# Reading a nanobody interface, substitution by substitution

The starting design is a 121-residue nanobody set against strands, helices and a loop of its target, a Halobacterial output domain-containing protein from Streptomyces.

Target sequence: MDQQEKAAHLERWANPHTCLARVPVRVTDVGDTGEREAVFSPPLDQDARDDLDQLIQADPCFILRLDGSAVEVRAEAHGDLGRLRPAAVLER

Starting design: QVQLVESGGGSVQAGGSLRLSCAASGYTISYDIMAWFRQAPGKGDERVAVIFGYYGITNYADSVKGRFTISQDNAKNTVYLQMNSLKPEDTALYYCASAKTLGVTSTYDNWGQGTQVTVSS

Predicted starting complex, target first:
Amino acid sequence: MDQQEKAAHLERWANPHTCLARVPVRVTDVGDTGEREAVFSPPLDQDARDDLDQLIQADPCFILRLDGSAVEVRAEAHGDLGRLRPAAVLER
Amino acid sequence: QVQLVESGGGSVQAGGSLRLSCAASGYTISYDIMAWFRQAPGKGDERVAVIFGYYGITNYADSVKGRFTISQDNAKNTVYLQMNSLKPEDTALYYCASAKTLGVTSTYDNWGQGTQVTVSS
């Protein structure tokens, strides 16, 4: 079965009421690990792209909003967004 | 009423410095994306600097890196642009803008009227 590409948003929130970034992406599951490949769709303009790259370099953690749910992910700083990994935290 | 008011423009010889201010009223800029734009005669708008108020992260156009510095004073609700080593090609109307959220395009909700900077050789 082909991996299904889905529309989502990559978001950064300062707090529950203040959204600092919200950009549309299309994502595809990579295996069954929770990792996803992502591309911007539509493409960002140059200023928005530069700004997002700076945000990723400073803190790679984002919210991926997909199908009405929100998943914490880590974005890799490659030109096209590339890979989103689950942001797992071990509780003790 | 939300307003952005620029000040600090003027004439200066090449190599000189100016500090622009952008005072915000009608809202608090602490978390906003604040930017300085410039428009030279016969050219389109260029964003020269941006600051993400929540993080303090900054970014600059290649043409001004190392010479311009954007900063924010939340107590005064004001954003600054320190311009050093000015060149004649920096001559432009400079204006500030604000946005709440980074999106597909760098669109800004509020704009100032601008302050003129003229750099003579």
């Amino acid at each position: 079965m082909d991996q299904q590409e889905k529309a989502a948003h990559l978001e950064r929130w300062a707090n529950p009421h203040t959204c600092l970034a919200r950009v549309p992406v299309r994502v595809t599951d990579v295996g069954d690990t929770g990792e996803r490949e992502a591309v911007f769709s539509p493409p960002l303009d140059q200023d928005a792209r530069d700004d997002l790259d700076q945000l990723i370099q400073a803190d790679p953690c984002f919210i991926l909003r997909l199908d009405g749910s929100a998943v914490e992910v880590r974005a890799e700083a490659h030109g096209d967004l590339g890979r989103l990994r689950p942001a797992a935290v071990l509780e003790r | 009423q939300v307003q952005l008011v620029e000040s600090g423009g003027g004439s200066v010889q090449a190599g000189g410095s100016l500090r622009l201010s952008c005072a915000a009223s009608g809202y608090t800029i602490s978390y906003d994306i604040m930017a300085w734009f410039r428009q030279a005669p016969g050219k389109g708008d260029e964003r020269v600097a941006v600051i993400f108020g929540y993080y303090g992260i900054t970014n600059y156009a290649d043409s001004v890196k190392g010479r311009f510095t954007i900063s924010q004073d939340n107590a005064k609700n004001t954003v600054y642009l320190q311009m050093n080593s000015l060149k004649p090609e920096d001559t432009a109307l400079y204006y500030c803008a604000s946005a709440k959220t980074l999106g597909v395009t760098s669109t800004y909700d509020n704009w100032g009227q601008g302050t003129q900077v003229t750099v003579s050789s």

Numbering runs sequentially along each chain, without an antibody scheme. Every structure here is predicted, and every change in binding is computed from those structures rather than measured.

The nanobody's CDR3 loop makes backbone hydrogen bonds through Leu102 to target Leu20 and Arg22, and through Val104 and Ser106 to target Asp45. CDR2 spreads aromatic side chains over target Ala14, Leu20 and Leu55. Tyr31 of CDR1 meets target Thr18, while framework Arg47 forms salt bridges with target Asp47 and Asp51.

Each step alters the working design, meaning the best nanobody so far.

## Step 1: Leu102 to Ile and Gly103 to Ser

This variant's predicted binding falls short of the starting design's. Leu102 sits among target Ala21, Ala48, Asp51 and Leu52, with Gly103 grazing the surface beside it. The variant cannot be placed reliably, so crowding of the loop is only a possible explanation. Neither substitution is kept.

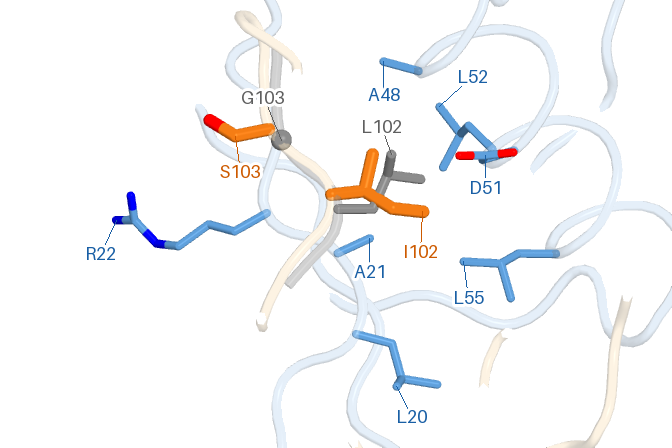
Leu102 to Ile and Gly103 to Ser, with old side chains gray, new ones orange, and target residues, including Leu20, Ala21, Asp51 and Leu52, blue. The close-ups each come from a single predicted structure, whose polar contacts are dashed; some don't hold up in repeat predictions, and the text doesn't count them.

## Step 2: Tyr54 to Phe and Ile57 to Leu

The computed outcome is no real change in binding. Phe54 covers target Ala14 and Leu20 as tyrosine does, and Leu57 inherits isoleucine's contacts with target Leu55 and Ala58. The tyrosine hydroxyl therefore seems dispensable. The working design stays as it is.

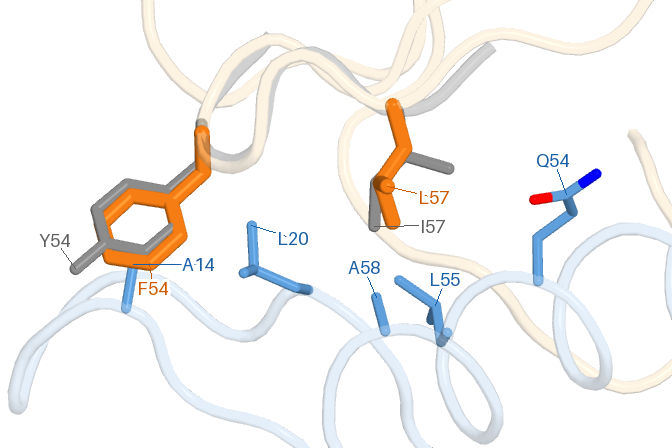
Tyr54 to Phe and Ile57 to Leu beside target Ala14, Leu20, Leu55 and Ala58.

## Step 3: Phe52 to His and Tyr54 to Ile

Should this pair be adopted, the target is expected to be held more weakly, so it is dropped. Phe52 lies against target Asp51 and Leu55, and Tyr54 against target Ala14 and Leu20. No dependable bound arrangement emerges, but a more polar residue at 52 or a missing ring at 54 could suit this largely nonpolar surface poorly.

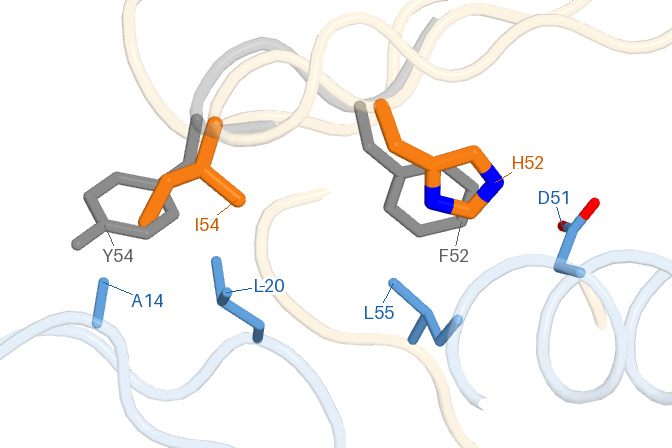
Phe52 to His and Tyr54 to Ile with target Ala14, Leu20, Asp51 and Leu55.

## Step 4: Tyr55 to Arg and Ile57 to Leu

The variant roughly keeps its predicted affinity. Tyr55 hydrogen-bonds to target Arg12 and rests on Leu20 and Leu55; arginine trades all this for a hydrogen bond to the target's Ala58 backbone, which may compensate. Leu57 again preserves isoleucine's contacts. The pair is not carried forward.

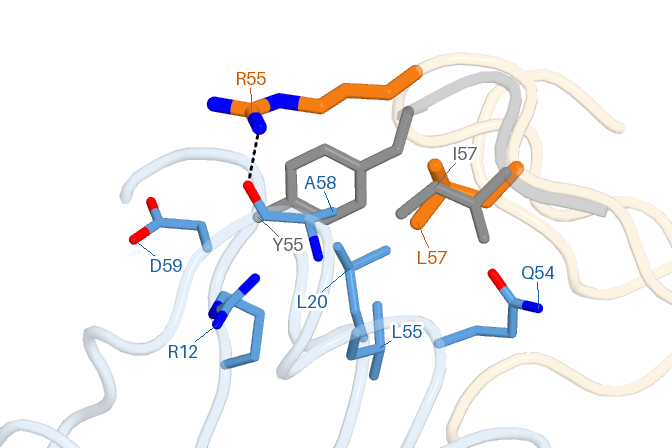
Tyr55 to Arg and Ile57 to Leu near target Arg12, Leu20, Leu55 and Ala58.

## Step 5: Tyr54 to Phe and Lys100 to Leu

The prediction for this pair: essentially unchanged binding. Phe54 retains the contacts with target Ala14 and Leu20. Binder position 100 only brushes target Cys19 and Leu20, plus Thr18 as leucine, so its charge probably matters little. Neither substitution is retained.

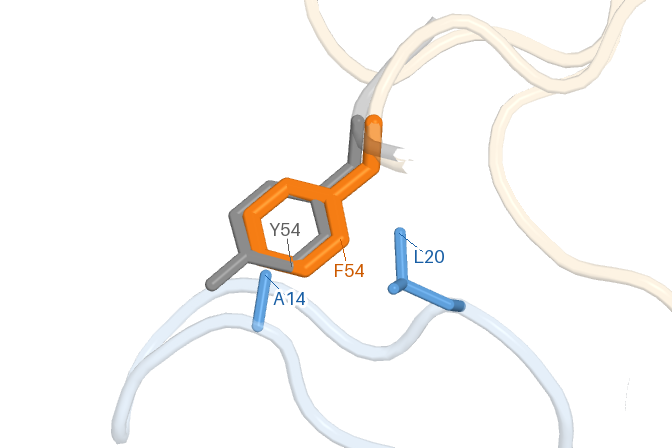
Tyr54 to Phe against target Ala14 and Leu20.

## Step 6: Gly53 to Val and Thr58 to Ala

In modelled binding, this variant far outperforms the working design and replaces it. Direct contacts do not explain why: before and after, binder position 53 has no consistent partner and position 58 merely skims target Gln54. Elsewhere, binder Tyr31 gains contact with target Leu20. Valine restricts a backbone more than glycine does and may steady CDR2, but either substitution could be responsible.

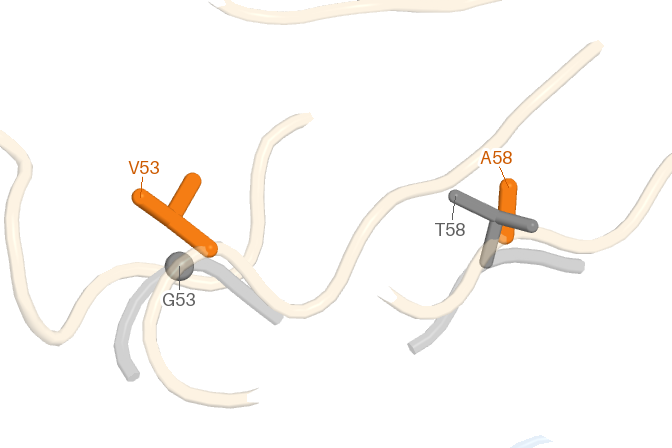
Gly53 to Val and Thr58 to Ala, with no target residue near enough to draw.

## Step 7: Phe52 to Asn and Val104 to Glu

The outcome is a large predicted loss of binding, and the pair is discarded. Phe52 covers target Asp51 and Leu55, while Val104 nestles against target Pro24, Pro42 and Leu44. The variant's placement is uncertain, but asparagine plausibly sacrifices nonpolar contact, and glutamate would bring a charge into a greasy patch.

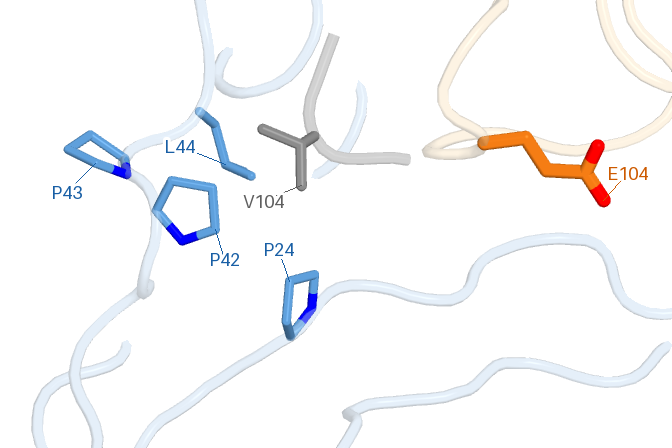
Val104 to Glu, overlaid on the earlier design's pose, with target Pro24, Pro42, Pro43 and Leu44.

## Step 8: Asn59 to Val and Leu102 to Ile

With these substitutions, the nanobody is expected to hold the target more weakly. Binder position 59 still meets target Gln54. Ile102 preserves the backbone hydrogen bonds but exchanges target Ala48 and Leu52 for Leu55. Both pairs containing Ile102 lose ground, suggesting that leucine's shape fits better, though neither isolates it. The working design stands.

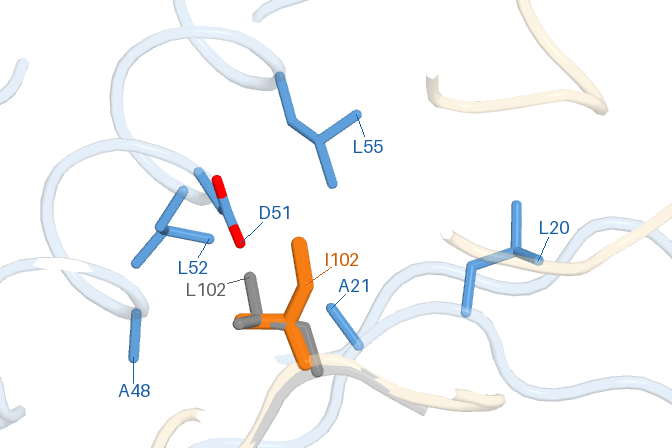
Leu102 to Ile among target Ala21, Ala48, Asp51, Leu52 and Leu55.

## Step 9: Tyr31 to Leu and Thr105 to Ile

This variant loses predicted affinity and is set aside. In the working design, Tyr31 touches target Ala14, Thr18 and Leu20 and hydrogen-bonds to Asn15; leucine reaches only Thr18. Binder position 105 remains peripheral, although neighbouring Ser106 loses its hydrogen bond to the target's Ala48 backbone. Either loss could contribute.

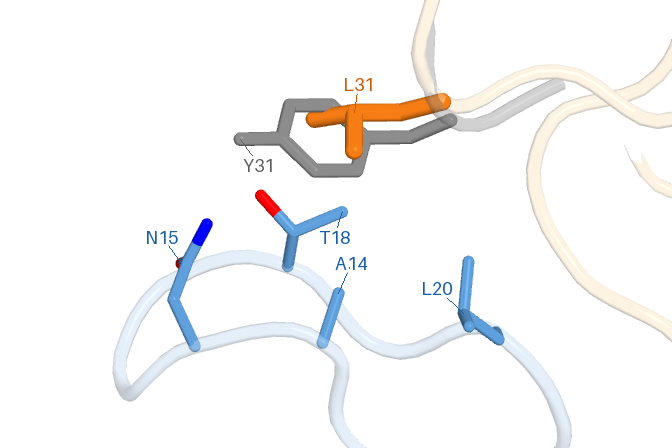
Tyr31 to Leu facing target Ala14, Asn15, Thr18 and Leu20.

## Step 10: Ile57 to Val and Lys100 to Thr

The computed result: about the same binding. Ile57 now leans on target Gln54, whereas the shorter valine just grazes target Ala58. Thr100 is as marginal as lysine. Binder Tyr55 picks up target Ala58 while Ser106 loses its bond to target Ala48, changes that may balance. The working design is unchanged.

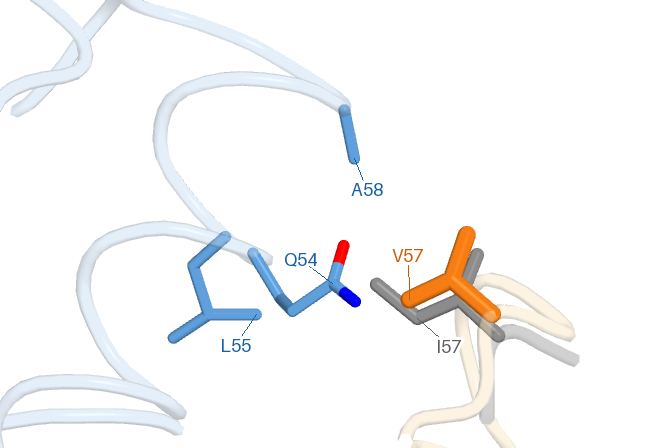
Ile57 to Val beside target Gln54, Leu55 and Ala58.

## Step 11: Tyr54 to Gln and Ala58 to Ser

This variant's predicted binding falls far below the working design's, so it goes no further. Binder Gln54 keeps contact with target Ala14 but loses Leu20, while Ser58, like alanine, scarcely reaches the target. Binder Tyr31 also leaves target Leu20, and Ser106 loses its bond to target Ala48. Uncovering that leucine may be costly, though an effect of serine on loop shape is also possible.

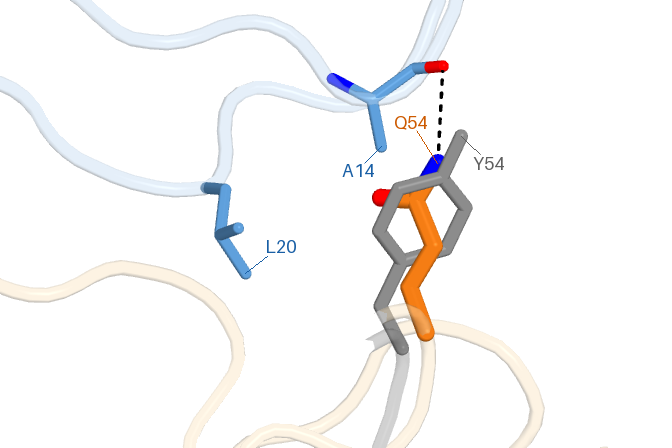
Tyr54 to Gln with target Ala14 and Leu20.

## Step 12: Tyr54 to Arg and Thr105 to Tyr

The modelled outcome is a large loss of binding, with no trustworthy picture of the complex. Arginine would replace the ring over target Ala14 and Leu20 with a flexible, charged chain, and tyrosine would add bulk where Thr105 skims target Asp45 and Ala48. Either might disrupt the fit, and neither is kept.

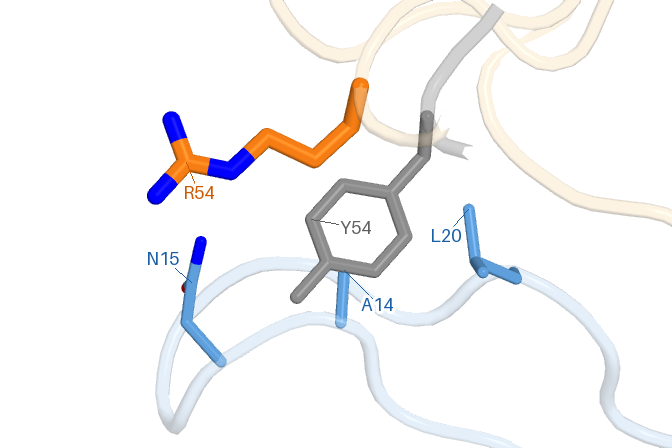
Tyr54 to Arg near target Ala14, Asn15 and Leu20.

## Step 13: Phe52 to Leu and Val104 to Ala

With this pair, the target is predicted to be held more tightly, and both substitutions join the working design. Binder Leu52 keeps target Leu55 but leaves Asp51. Ala104 keeps target Pro24 and the backbone bond to Asp45, giving up Pro42 and Leu44. Binder Ser106 trades its bond to target Ala48 for contact with Asp47. The contacts offer no clear explanation; perhaps smaller nonpolar side chains let the loops settle more comfortably.

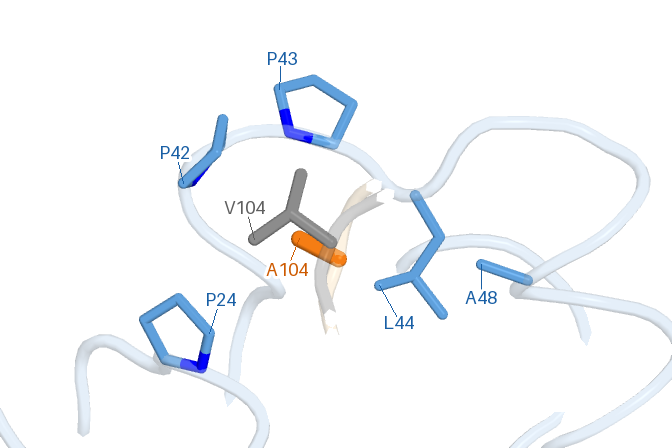
Val104 to Ala beside target Pro24, Pro42, Leu44 and Ala48.

## Step 14: Ile57 to Arg and Thr101 to Ile

The variant gains predicted affinity and becomes the working design. Where Ile57 simply touches target Gln54, arginine hydrogen-bonds to that residue's backbone and side chain and to target Gln57, and lies along target Gln57 and Ala58. Ile101 stays against target Cys19, Leu20 and Ala21, losing threonine's bond to the Cys19 backbone and its Arg22 contact.

Elsewhere, binder Tyr31 regains its bond to target Asn15, binder Leu52 reaches target Gln54, and Ala104 leaves target Pro24. A long hydrogen-bond donor plausibly suits the helix's glutamines, and isoleucine the nonpolar strand, but their contributions cannot be separated.

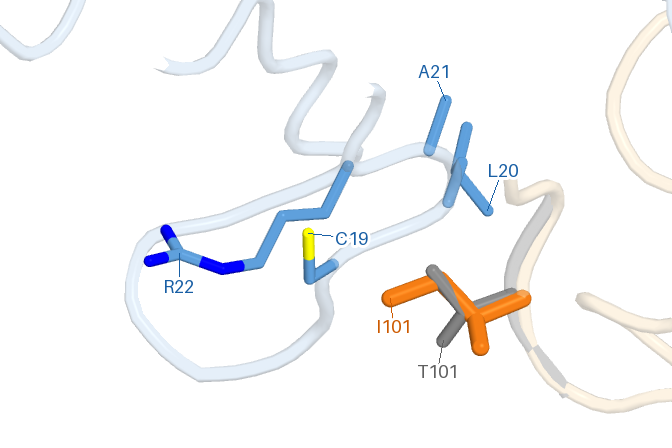
Thr101 to Ile along target Cys19, Leu20, Ala21 and Arg22.

## Step 15: Tyr31 to Phe and Tyr54 to His

The prediction here: no appreciable change in binding. Both new rings preserve the nonpolar contacts, while hydrogen bonds to target Asn15 and the Ala14 backbone disappear. Binder Ala104 recovers target Pro24. The rings appear to matter more than the hydroxyls. The working design keeps its tyrosines.

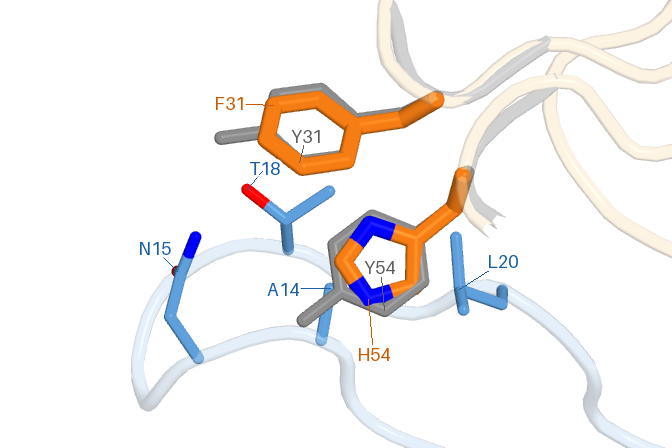
Tyr31 to Phe and Tyr54 to His over target Ala14, Asn15, Thr18 and Leu20.

## Step 16: Tyr55 to Arg and Ser106 to Asn

In computed binding, this variant greatly underperforms the working design and is rejected. Tyr55 bonds to target Arg12 and covers Leu20, Leu55 and Ala58; Ser106 sits against target Asp45 and Asp47. The new contacts cannot be assigned reliably. Since Arg55 is tolerated in step 4, suspicion falls on the larger Asn106, but Arg55 now has different surroundings, including a like charge at binder Arg57.

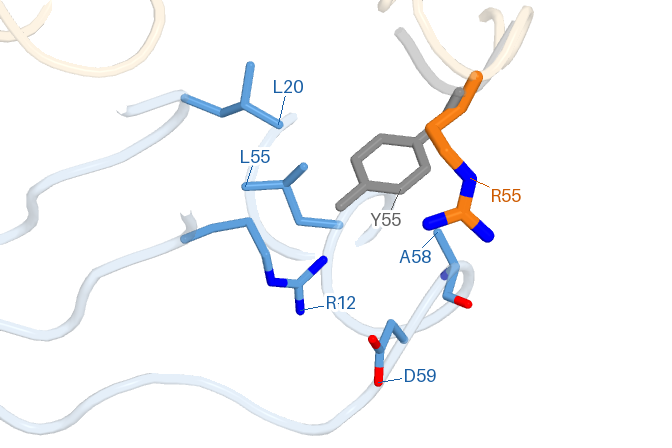
Tyr55 to Arg, overlaid on the earlier design's pose, with target Arg12, Leu20, Leu55 and Ala58.

## The resulting design

The best design comes from step 14 and combines Phe52 to Leu, Gly53 to Val, Ile57 to Arg, Thr58 to Ala, Thr101 to Ile and Val104 to Ala. Its interface is confidently modelled, and its predicted binding is far better than the starting design's.

Final sequence: QVQLVESGGGSVQAGGSLRLSCAASGYTISYDIMAWFRQAPGKGDERVAVILVYYGRANYADSVKGRFTISQDNAKNTVYLQMNSLKPEDTALYYCASAKILGATSTYDNWGQGTQVTVSS

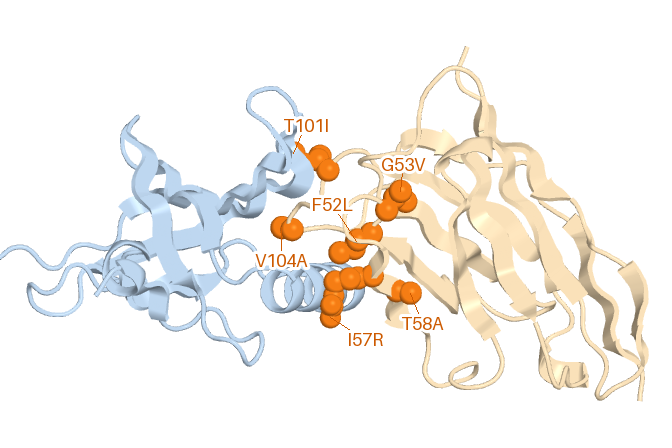
The whole final complex, with the target pale blue, the binder pale orange, and side chains that differ from the start as orange spheres.

## What this target wants from a binder

The predictions favor covering the target's Ala14 and Leu20 patch with aromatic rings at binder positions 31 and 54. They favor a CDR3 anchored by backbone hydrogen bonds, with isoleucine at 101, leucine at 102, a small nonpolar residue at 104 and serine at 106. Facing the target's helix, the preferred binder has leucine at 52 and arginine at 57, supported by Val53 and Ala58. It also retains Tyr55 and the salt bridges of Arg47, a position never varied. Binder position 100 appears tolerant.

Because all substitutions come in pairs, single-position lessons remain inferences. With that caution, the predictions argue against polar residues at binder position 52, losing the ring at 31 or 54, isoleucine at 102, a negative charge at 104, and added bulk at 103, 105 or 106.